Engineer: What surface does this nanobody cover on its target, a peptidyl-prolyl cis-trans isomerase from Bacteroidota?

The target is: MITTASGLQYKTLKEGTGDKAKSGDEVFIHETMSYRNDSLLFDSRTLPTPVKVLIGGNQAIKGVDEGLRGMQQGEIRKMIVPPALSKRSGNPTFPHPDSVLVYEVELIEIVK

The starting binder is: EVQLVESGGGLVQAGGSLRLSCVASGISFVHSYLAWYRQPPGNERDWVATIFYQITGYADSVKGRFTVSRDNAKNTLYLQMNSLEPEDTATYYCWDDFGDIWGQGTLVTVSS

A model of the two together, with the target as the first chain:
């Protein structure tokens, strides 16, 4: 498990190949997301197509945006996202707003 | 570019129901923090409900009467409003937190 300066923790579960994703790239991913105690909250593989994300485009929480950078096509990365990298400004209240989110992300394709 | 377009507003009698829709484009819909706000005539915008993945939160004034939901295949956010009261009269807006983008709003008028 690698810990970055922001506090994001990640581990490569399956190596990818080719170019590394970077800010400005559009990528297609599959992901699962859960709380630390592994209650599954989302599985993108229930959708008809992979999910598109513009890295650096404010299209995911900060931890996931950071964790996508450096991924290669075919890589699977586990990401442990602390609340500071998933907290939201504003008024909404969520159950467990300060909880850790656990992602497993597969990089399917780098488009641009 | 990000666009959010609300629809479904109208005139309804107290006790009635409406369902609002917000169609989103230019965002990674699956990953977004999306919310409904409302602005009663002559007042400020008030938070109504928020959704992130399947996690929802509600203002106390609407709990039990309103339900926020989403259809990821249609990039559409919904607000089901039941047991409507005259105090629910407002322009309802959808909001994408990541981009700080608002829709144009849809007017709901609840008559006594």
């Amino acid at each position: 498990m690698i810990t970055t300066a922001s506090g994001l923790q990640y581990k490569t579960l399956k190596e990818g190949t080719g170019d590394k994703a970077k800010s400005g790239d559009e990528v297609f991913i599959h992901e699962t997301m859960s709380y630390r105690n592994d209650s599954l909250l989302f599985d993108s593989r229930t959708l008809p197509t992979p999910v598109k994300v513009l890295i650096g485009g404010n299209q995911a929480i900060k931890g996931v945006d950071e964790g996508l950078r450096g991924m290669q096509q075919g890589e699977i990365r586990k990401m442990i996202v602390p609340p500071a990298l998933s907290k939201r400004s504003g008024n909404p209240t969520f159950p467990h707003p300060d909880s850790v989110l656990v992602y497993e992300v597969e990089l399917i394709e780098i488009v641009k | 570019e990000v666009q959010l377009v609300e629809s479904g507003g109208g005139l309804v009698q107290a006790g009635g129901s409406l369902r609002l829709s917000c169609v989103a484009s230019g965002i990674s819909f699956v990953h977004s923090y999306l919310a409904w706000y409302r602005q009663p005539p002559g007042n400020e915008r008030d938070w109504v409900a928020t959704i992130f993945y399947q996690i929802t939160g509600y203002a106390d004034s609407v709990k039990g009467r309103f339900t926020v939901s989403r259809d990821n295949a249609k990039n559409t956010l919904y607000l089901q409003m039941n047991s409507l009261e005259p105090e629910d009269t407002a322009t309802y807006y959808c909001w994408d937190d990541f981009g700080d983008i608002w829709g144009q709003g849809t007017l709901v008028t609840v008559s006594s």

Analyst: It covers a largely hydrophobic patch of strands and the neighboring loops. Numbering runs sequentially along each chain, not by an antibody scheme. Binder His31 and Tyr53 hydrogen-bond to target Glu31, while binder Tyr33, Phe52 and Phe98 lie against the loops. Every complex here is modeled, and every binding outcome is a prediction drawn from those models. Each variant is compared with the template, the best design so far.

Engineer: Does a variant with asparagine in place of Ile27, phenylalanine in place of Tyr33 and arginine in place of Tyr53 at least match the template?

Analyst: No, it is predicted to fall far short, with no reliable pose. Tyr53 normally bonds to target Glu31 and Tyr103 and rests against Met33 and Phe42. Arginine may suit that site poorly, but the three changes cannot be separated.

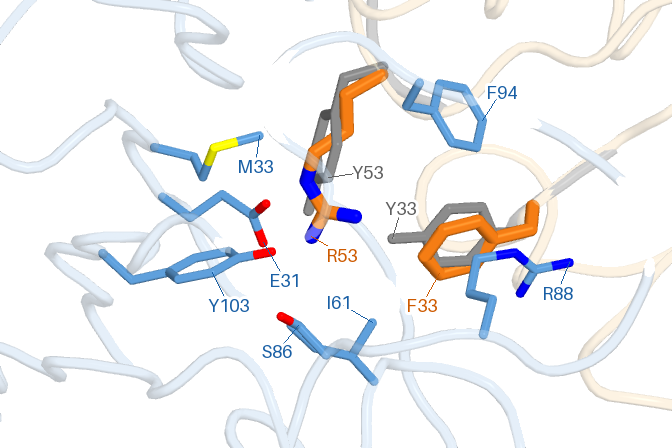
Arginine in place of Tyr53 and phenylalanine in place of Tyr33, overlaid on the template's pose near target Glu31 and Phe94, with old side chains gray, new ones orange and target residues blue. These views use one predicted model apiece and draw its polar contacts as dashes; a bond that most other predictions lack is treated as absent in the text.

Engineer: With arginine in place of Tyr33, is binding tighter or looser?

Analyst: Neither; predicted affinity is about the same. Arginine keeps tyrosine's contacts with target Arg88 and Phe94 and bonds to the backbone of Ser86 and Lys87. Binder Phe98 loses target Asn58 and Gln59, perhaps offsetting that gain.

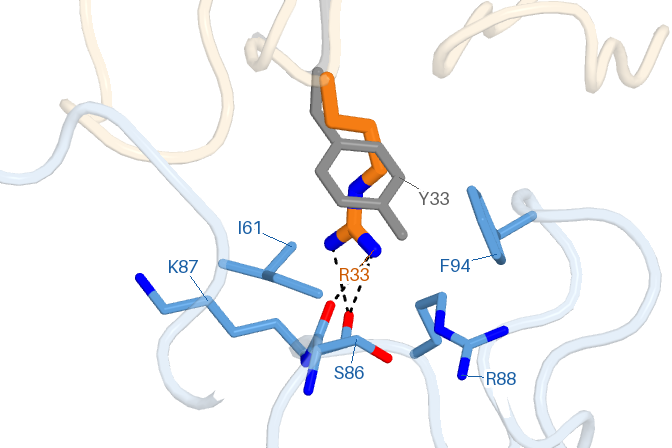
Arginine in place of Tyr33, beside target Ser86, Lys87, Arg88 and Phe94.

Engineer: How does glutamine in place of Gly99 rank?

Analyst: Above the template in predicted binding. This CDR3 glycine has no lasting contact, whereas glutamine hydrogen-bonds to the backbone of target Gly57 and Asn58. Its long, amide-tipped side chain probably adds an anchor on that loop. This variant becomes the template.

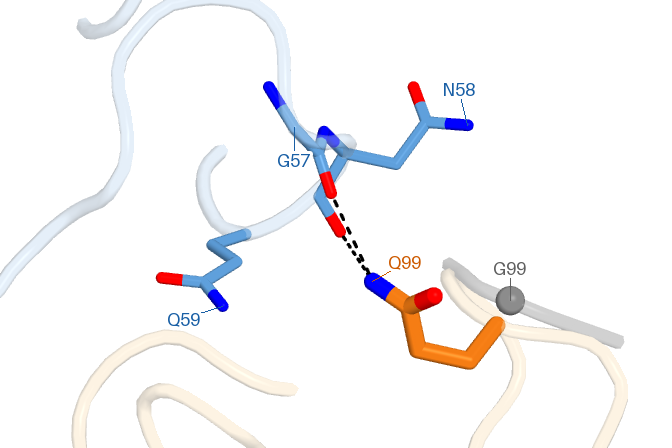
Glutamine in place of Gly99, beside target Gly57 and Asn58.

Engineer: I need at least that affinity. Do asparagine in place of Ser28, serine in place of binder Gly57 and leucine in place of Phe98 together clear the bar?

Analyst: Yes, they roughly match it in the prediction. Asn28 keeps serine's bond to the target's Lys52 backbone and adds one to Gln59, Ser57 reaches target Thr93, and Leu98 covers the same residues as phenylalanine. The extra bonds bring no evident gain, so the template stays.

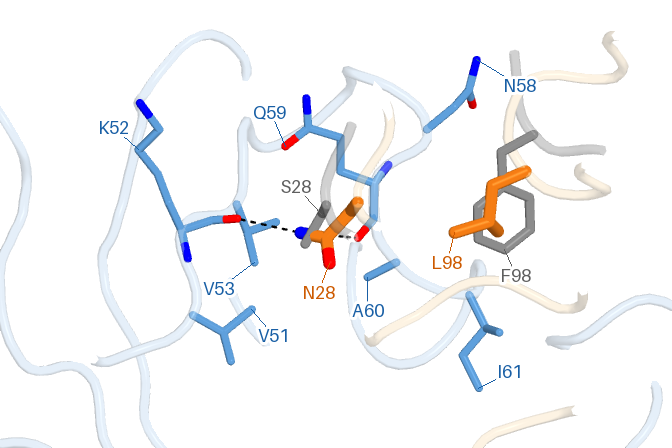
Leucine in place of Phe98 and asparagine in place of Ser28, near target Lys52, Gln59 and Ile61.

Engineer: Does serine in place of binder Gly57 alone tighten or loosen binding?

Analyst: Neither, by the prediction. Unlike glycine, this CDR2 serine bonds to the target's Thr93 backbone and touches Pro95. The bond may merely replace one to water.

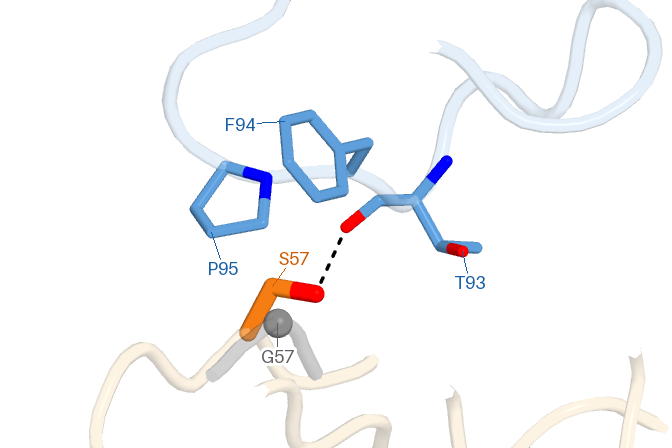
Serine in place of binder Gly57, beside target Thr93 and Pro95.

Engineer: Where does a variant rank with histidine in place of Ser28, threonine in place of Phe98 and alanine in place of Gln99?

Analyst: Far below the template in predicted binding, with no dependable pose. Alanine cannot make glutamine's side-chain bonds, and threonine offers target Ala60 and Ile61 less hydrophobic surface, but no single change can be blamed.

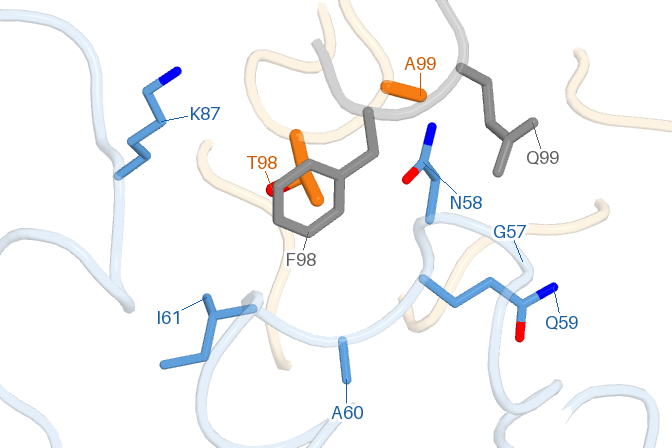
Threonine in place of Phe98 and alanine in place of Gln99, near target Asn58, Ala60 and Ile61.

Engineer: Is glutamine in place of Asp97 at least as good as the template?

Analyst: Yes, it is predicted to be about equal, and is not carried forward. Asp97 forms a salt bridge with target Arg88 in the starting design but has no stable contact in this template. Glutamine gains a bond to the target's Lys87 backbone, while binder Gln54 loses one to target Leu41, possibly an even trade.

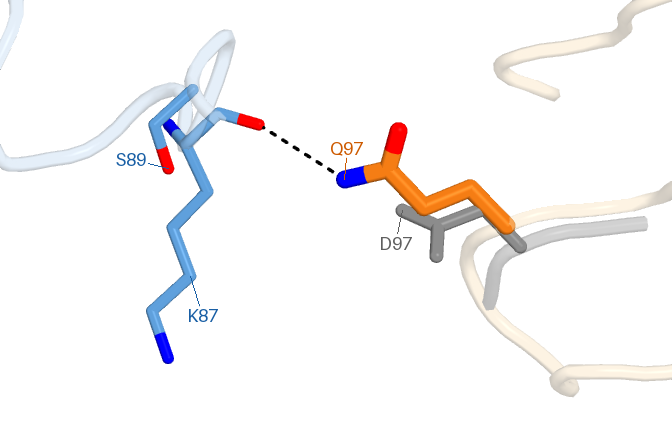
Glutamine in place of Asp97, near target Lys87 and Ser89.

Engineer: Is the binder tighter or looser with leucine in place of Thr50?

Analyst: It is predicted to be far looser. This CDR2 threonine sits against target Phe94. The larger leucine may crowd that loop, though there is no trustworthy pose to confirm it.

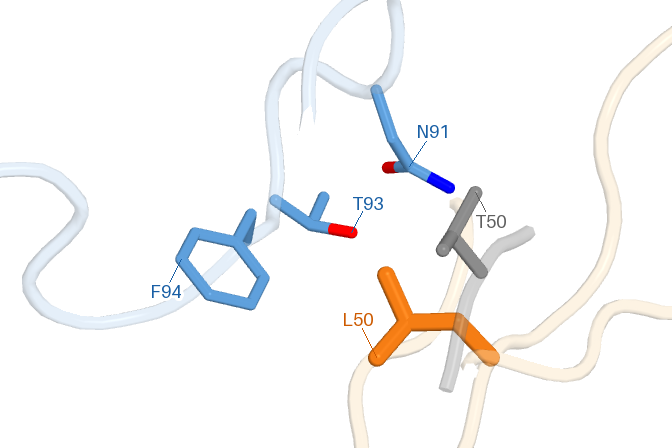
Leucine in place of Thr50, near target Thr93 and Phe94.

Engineer: How should I rank glycine in place of Ser28?

Analyst: Far below the template in computed binding. This CDR1 serine bonds to the target's Lys52 backbone and lies against Gln59; glycine only grazes Gln59. Losing the hydroxyl and making the loop more flexible could both contribute.

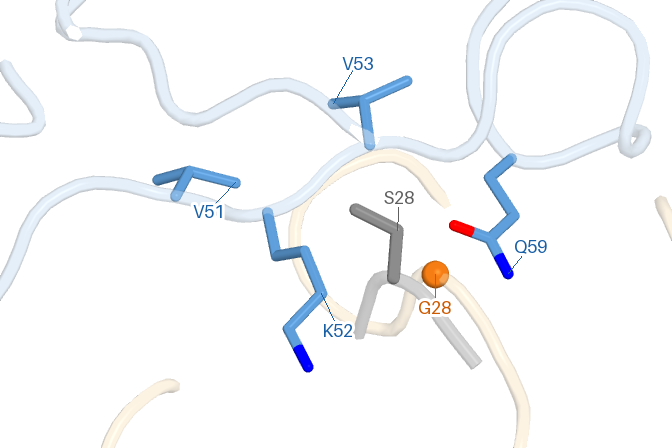
Glycine in place of Ser28, near target Lys52 and Gln59.

Engineer: Does leucine in place of Phe52 meet the template's standard?

Analyst: No, its predicted binding falls short. The ring contacts target Ile61, Phe94 and Leu101, whereas leucine meets only Arg88. Binder Tyr53 also loses both hydrogen bonds, suggesting that the ring both fills a hydrophobic hollow and positions its neighbor.

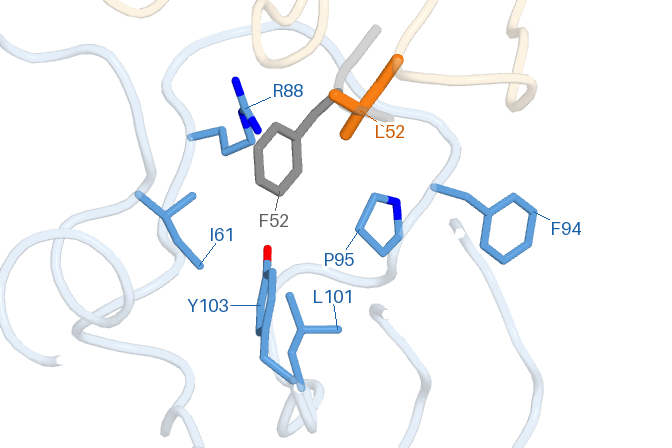
Leucine in place of Phe52, near target Ile61, Arg88, Phe94 and Leu101.

Engineer: And glutamine in place of His31: tighter or looser?

Analyst: Much looser, the prediction says. Glutamine still bonds to target Glu31 and touches Val51 and Ala60, but lacks histidine's packing against Glu31. The ring's shape may matter, though the contacts hardly explain so large a drop.

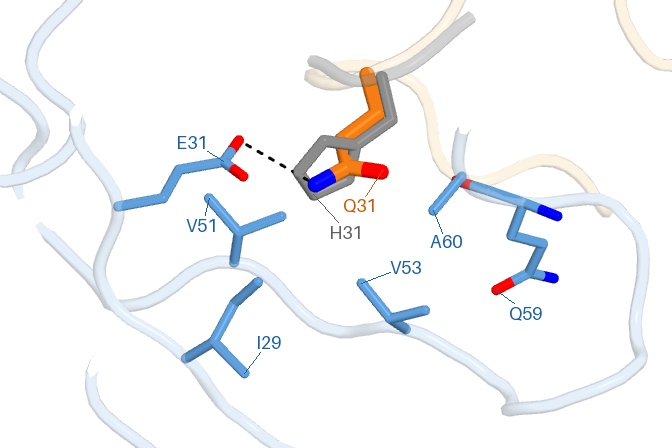
Glutamine in place of His31, near target Glu31, Val51 and Ala60.

Engineer: Where does tryptophan in place of Tyr33 stand?

Analyst: Far below the template in predicted binding, with no convincing pose. Tyrosine lies against target Arg88 and Phe94. Since flexible arginine is tolerated here, the trouble may be tryptophan's broad, rigid ring system.

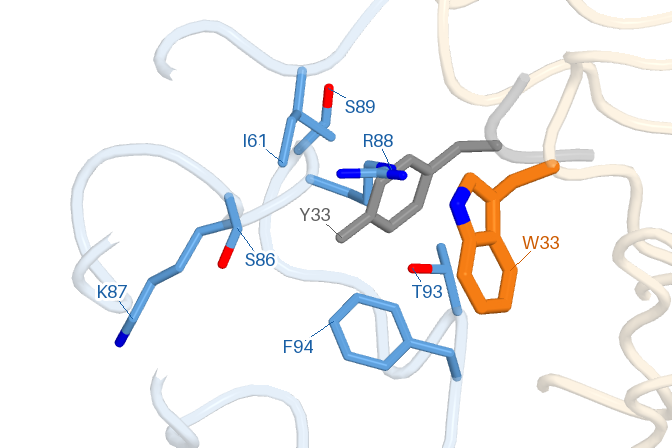
Tryptophan in place of Tyr33, near target Arg88 and Phe94.

Engineer: Do leucine in place of His31, methionine in place of Gln54 and serine in place of Gln99 together clear the bar?

Analyst: No, they are predicted to miss it widely. The three positions lose their hydrogen bonds to target Glu31, Leu41 and the Gly57–Asn58 backbone, respectively. The binder shifts, and its Tyr53 also lets go of target Glu31. Lost polar anchors are a plausible cause, but no change is isolated.

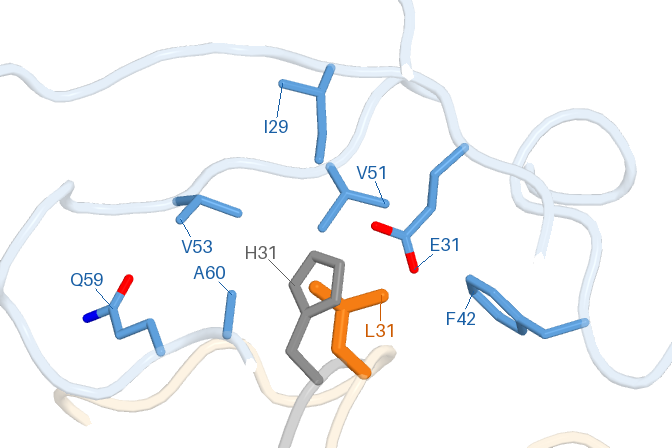
Leucine in place of His31, near target Glu31, Phe42 and Val51.

Engineer: Is binding tighter or looser with valine in place of Tyr33, phenylalanine in place of Thr50 and glutamine in place of Asp97?

Analyst: It is expected to be looser. Val33 keeps target Phe94 but loses Arg88, Phe50 adds target Pro95, and Gln97 bonds to the target's Ser89 backbone. Binder Gln54 also loses its bond to target Leu41. The gains apparently fail to cover the losses.

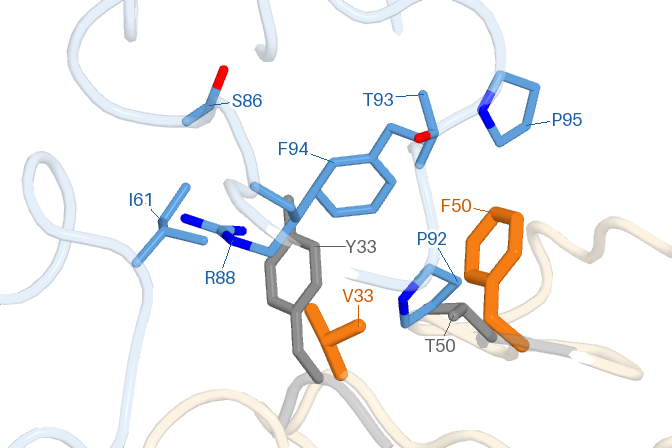
Valine in place of Tyr33 and phenylalanine in place of Thr50, near target Arg88, Phe94 and Pro95.

Engineer: How does a variant rank with alanine in place of Ser32, serine in place of binder Gly57 and leucine in place of Phe98?

Analyst: Above the template in predicted binding, so all three changes carry forward. Ser57 touches target Pro95, and Leu98 keeps target Ala60 and Ile61 while giving up Asn58 and Gln59. Binder Gln99 now rests against target Asn58, and binder Thr50 bonds to the target's Thr93 backbone. Position 32 has no steady contact either way. Both earlier Ser57 variants, one including Leu98, come out level, so Ala32 may help indirectly, but no variant isolates it.

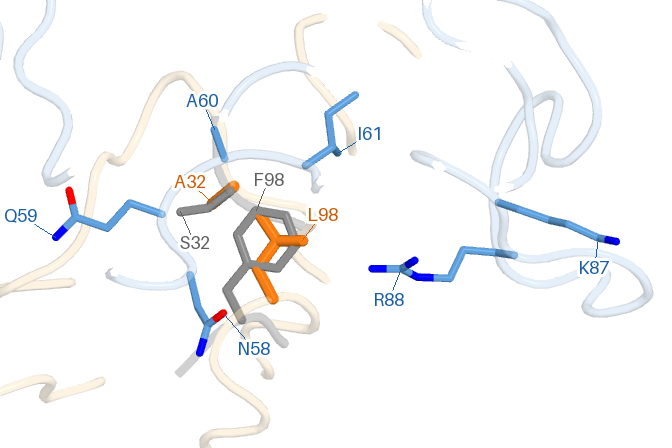
Leucine in place of Phe98 and alanine in place of Ser32, with target Ala60, Ile61 and Arg88.

Engineer: Does asparagine in place of Leu98 at least match this template?

Analyst: No, it is predicted to fall short. Asparagine bonds to target Arg88 and the Gln59 backbone but gives up leucine's packing against Ala60 and Ile61. Hydrophobic cover seems worth more here than polar bonds.

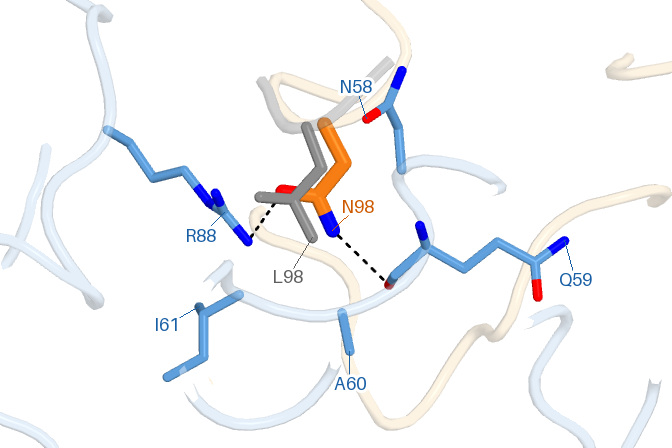
Asparagine in place of Leu98, near target Gln59, Ala60, Ile61 and Arg88.

Engineer: Which design is best overall?

Analyst: The one carrying Ala32, Ser57, Leu98 and Gln99. It is predicted to bind far better than the start, with a confidently modeled interface.

Its sequence is: EVQLVESGGGLVQAGGSLRLSCVASGISFVHAYLAWYRQPPGNERDWVATIFYQITSYADSVKGRFTVSRDNAKNTLYLQMNSLEPEDTATYYCWDDLQDIWGQGTLVTVSS

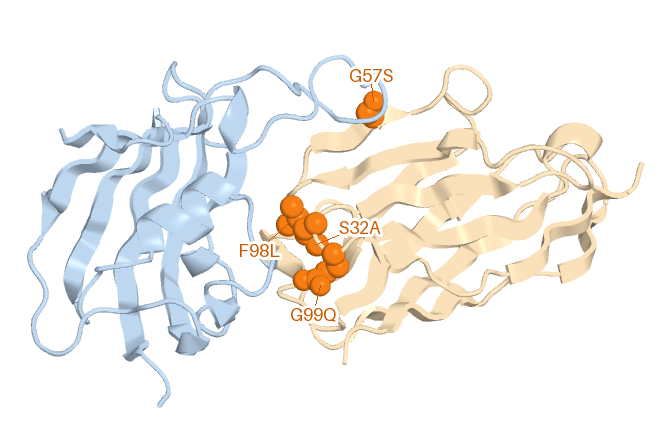
The whole final complex, with the target pale blue, the binder pale orange and the changed side chains as orange spheres.

Engineer: What does this target want from a binder?

Analyst: The predictions favor rings that both pack and hydrogen-bond around target Glu31, as binder His31 and Tyr53 do. Against target Ile61, they favor an aromatic ring at binder position 52 and a hydrophobic leucine or phenylalanine at 98. Polar side chains that reach the target's backbone suit position 28, as serine or asparagine, and 99, as glutamine.

They argue against glycine at binder position 28, tryptophan at 33, leucine in place of Thr50, and trading hydrophobic contact for hydrogen bonds at 98. An extra hydrogen bond alone often leaves predicted affinity unchanged.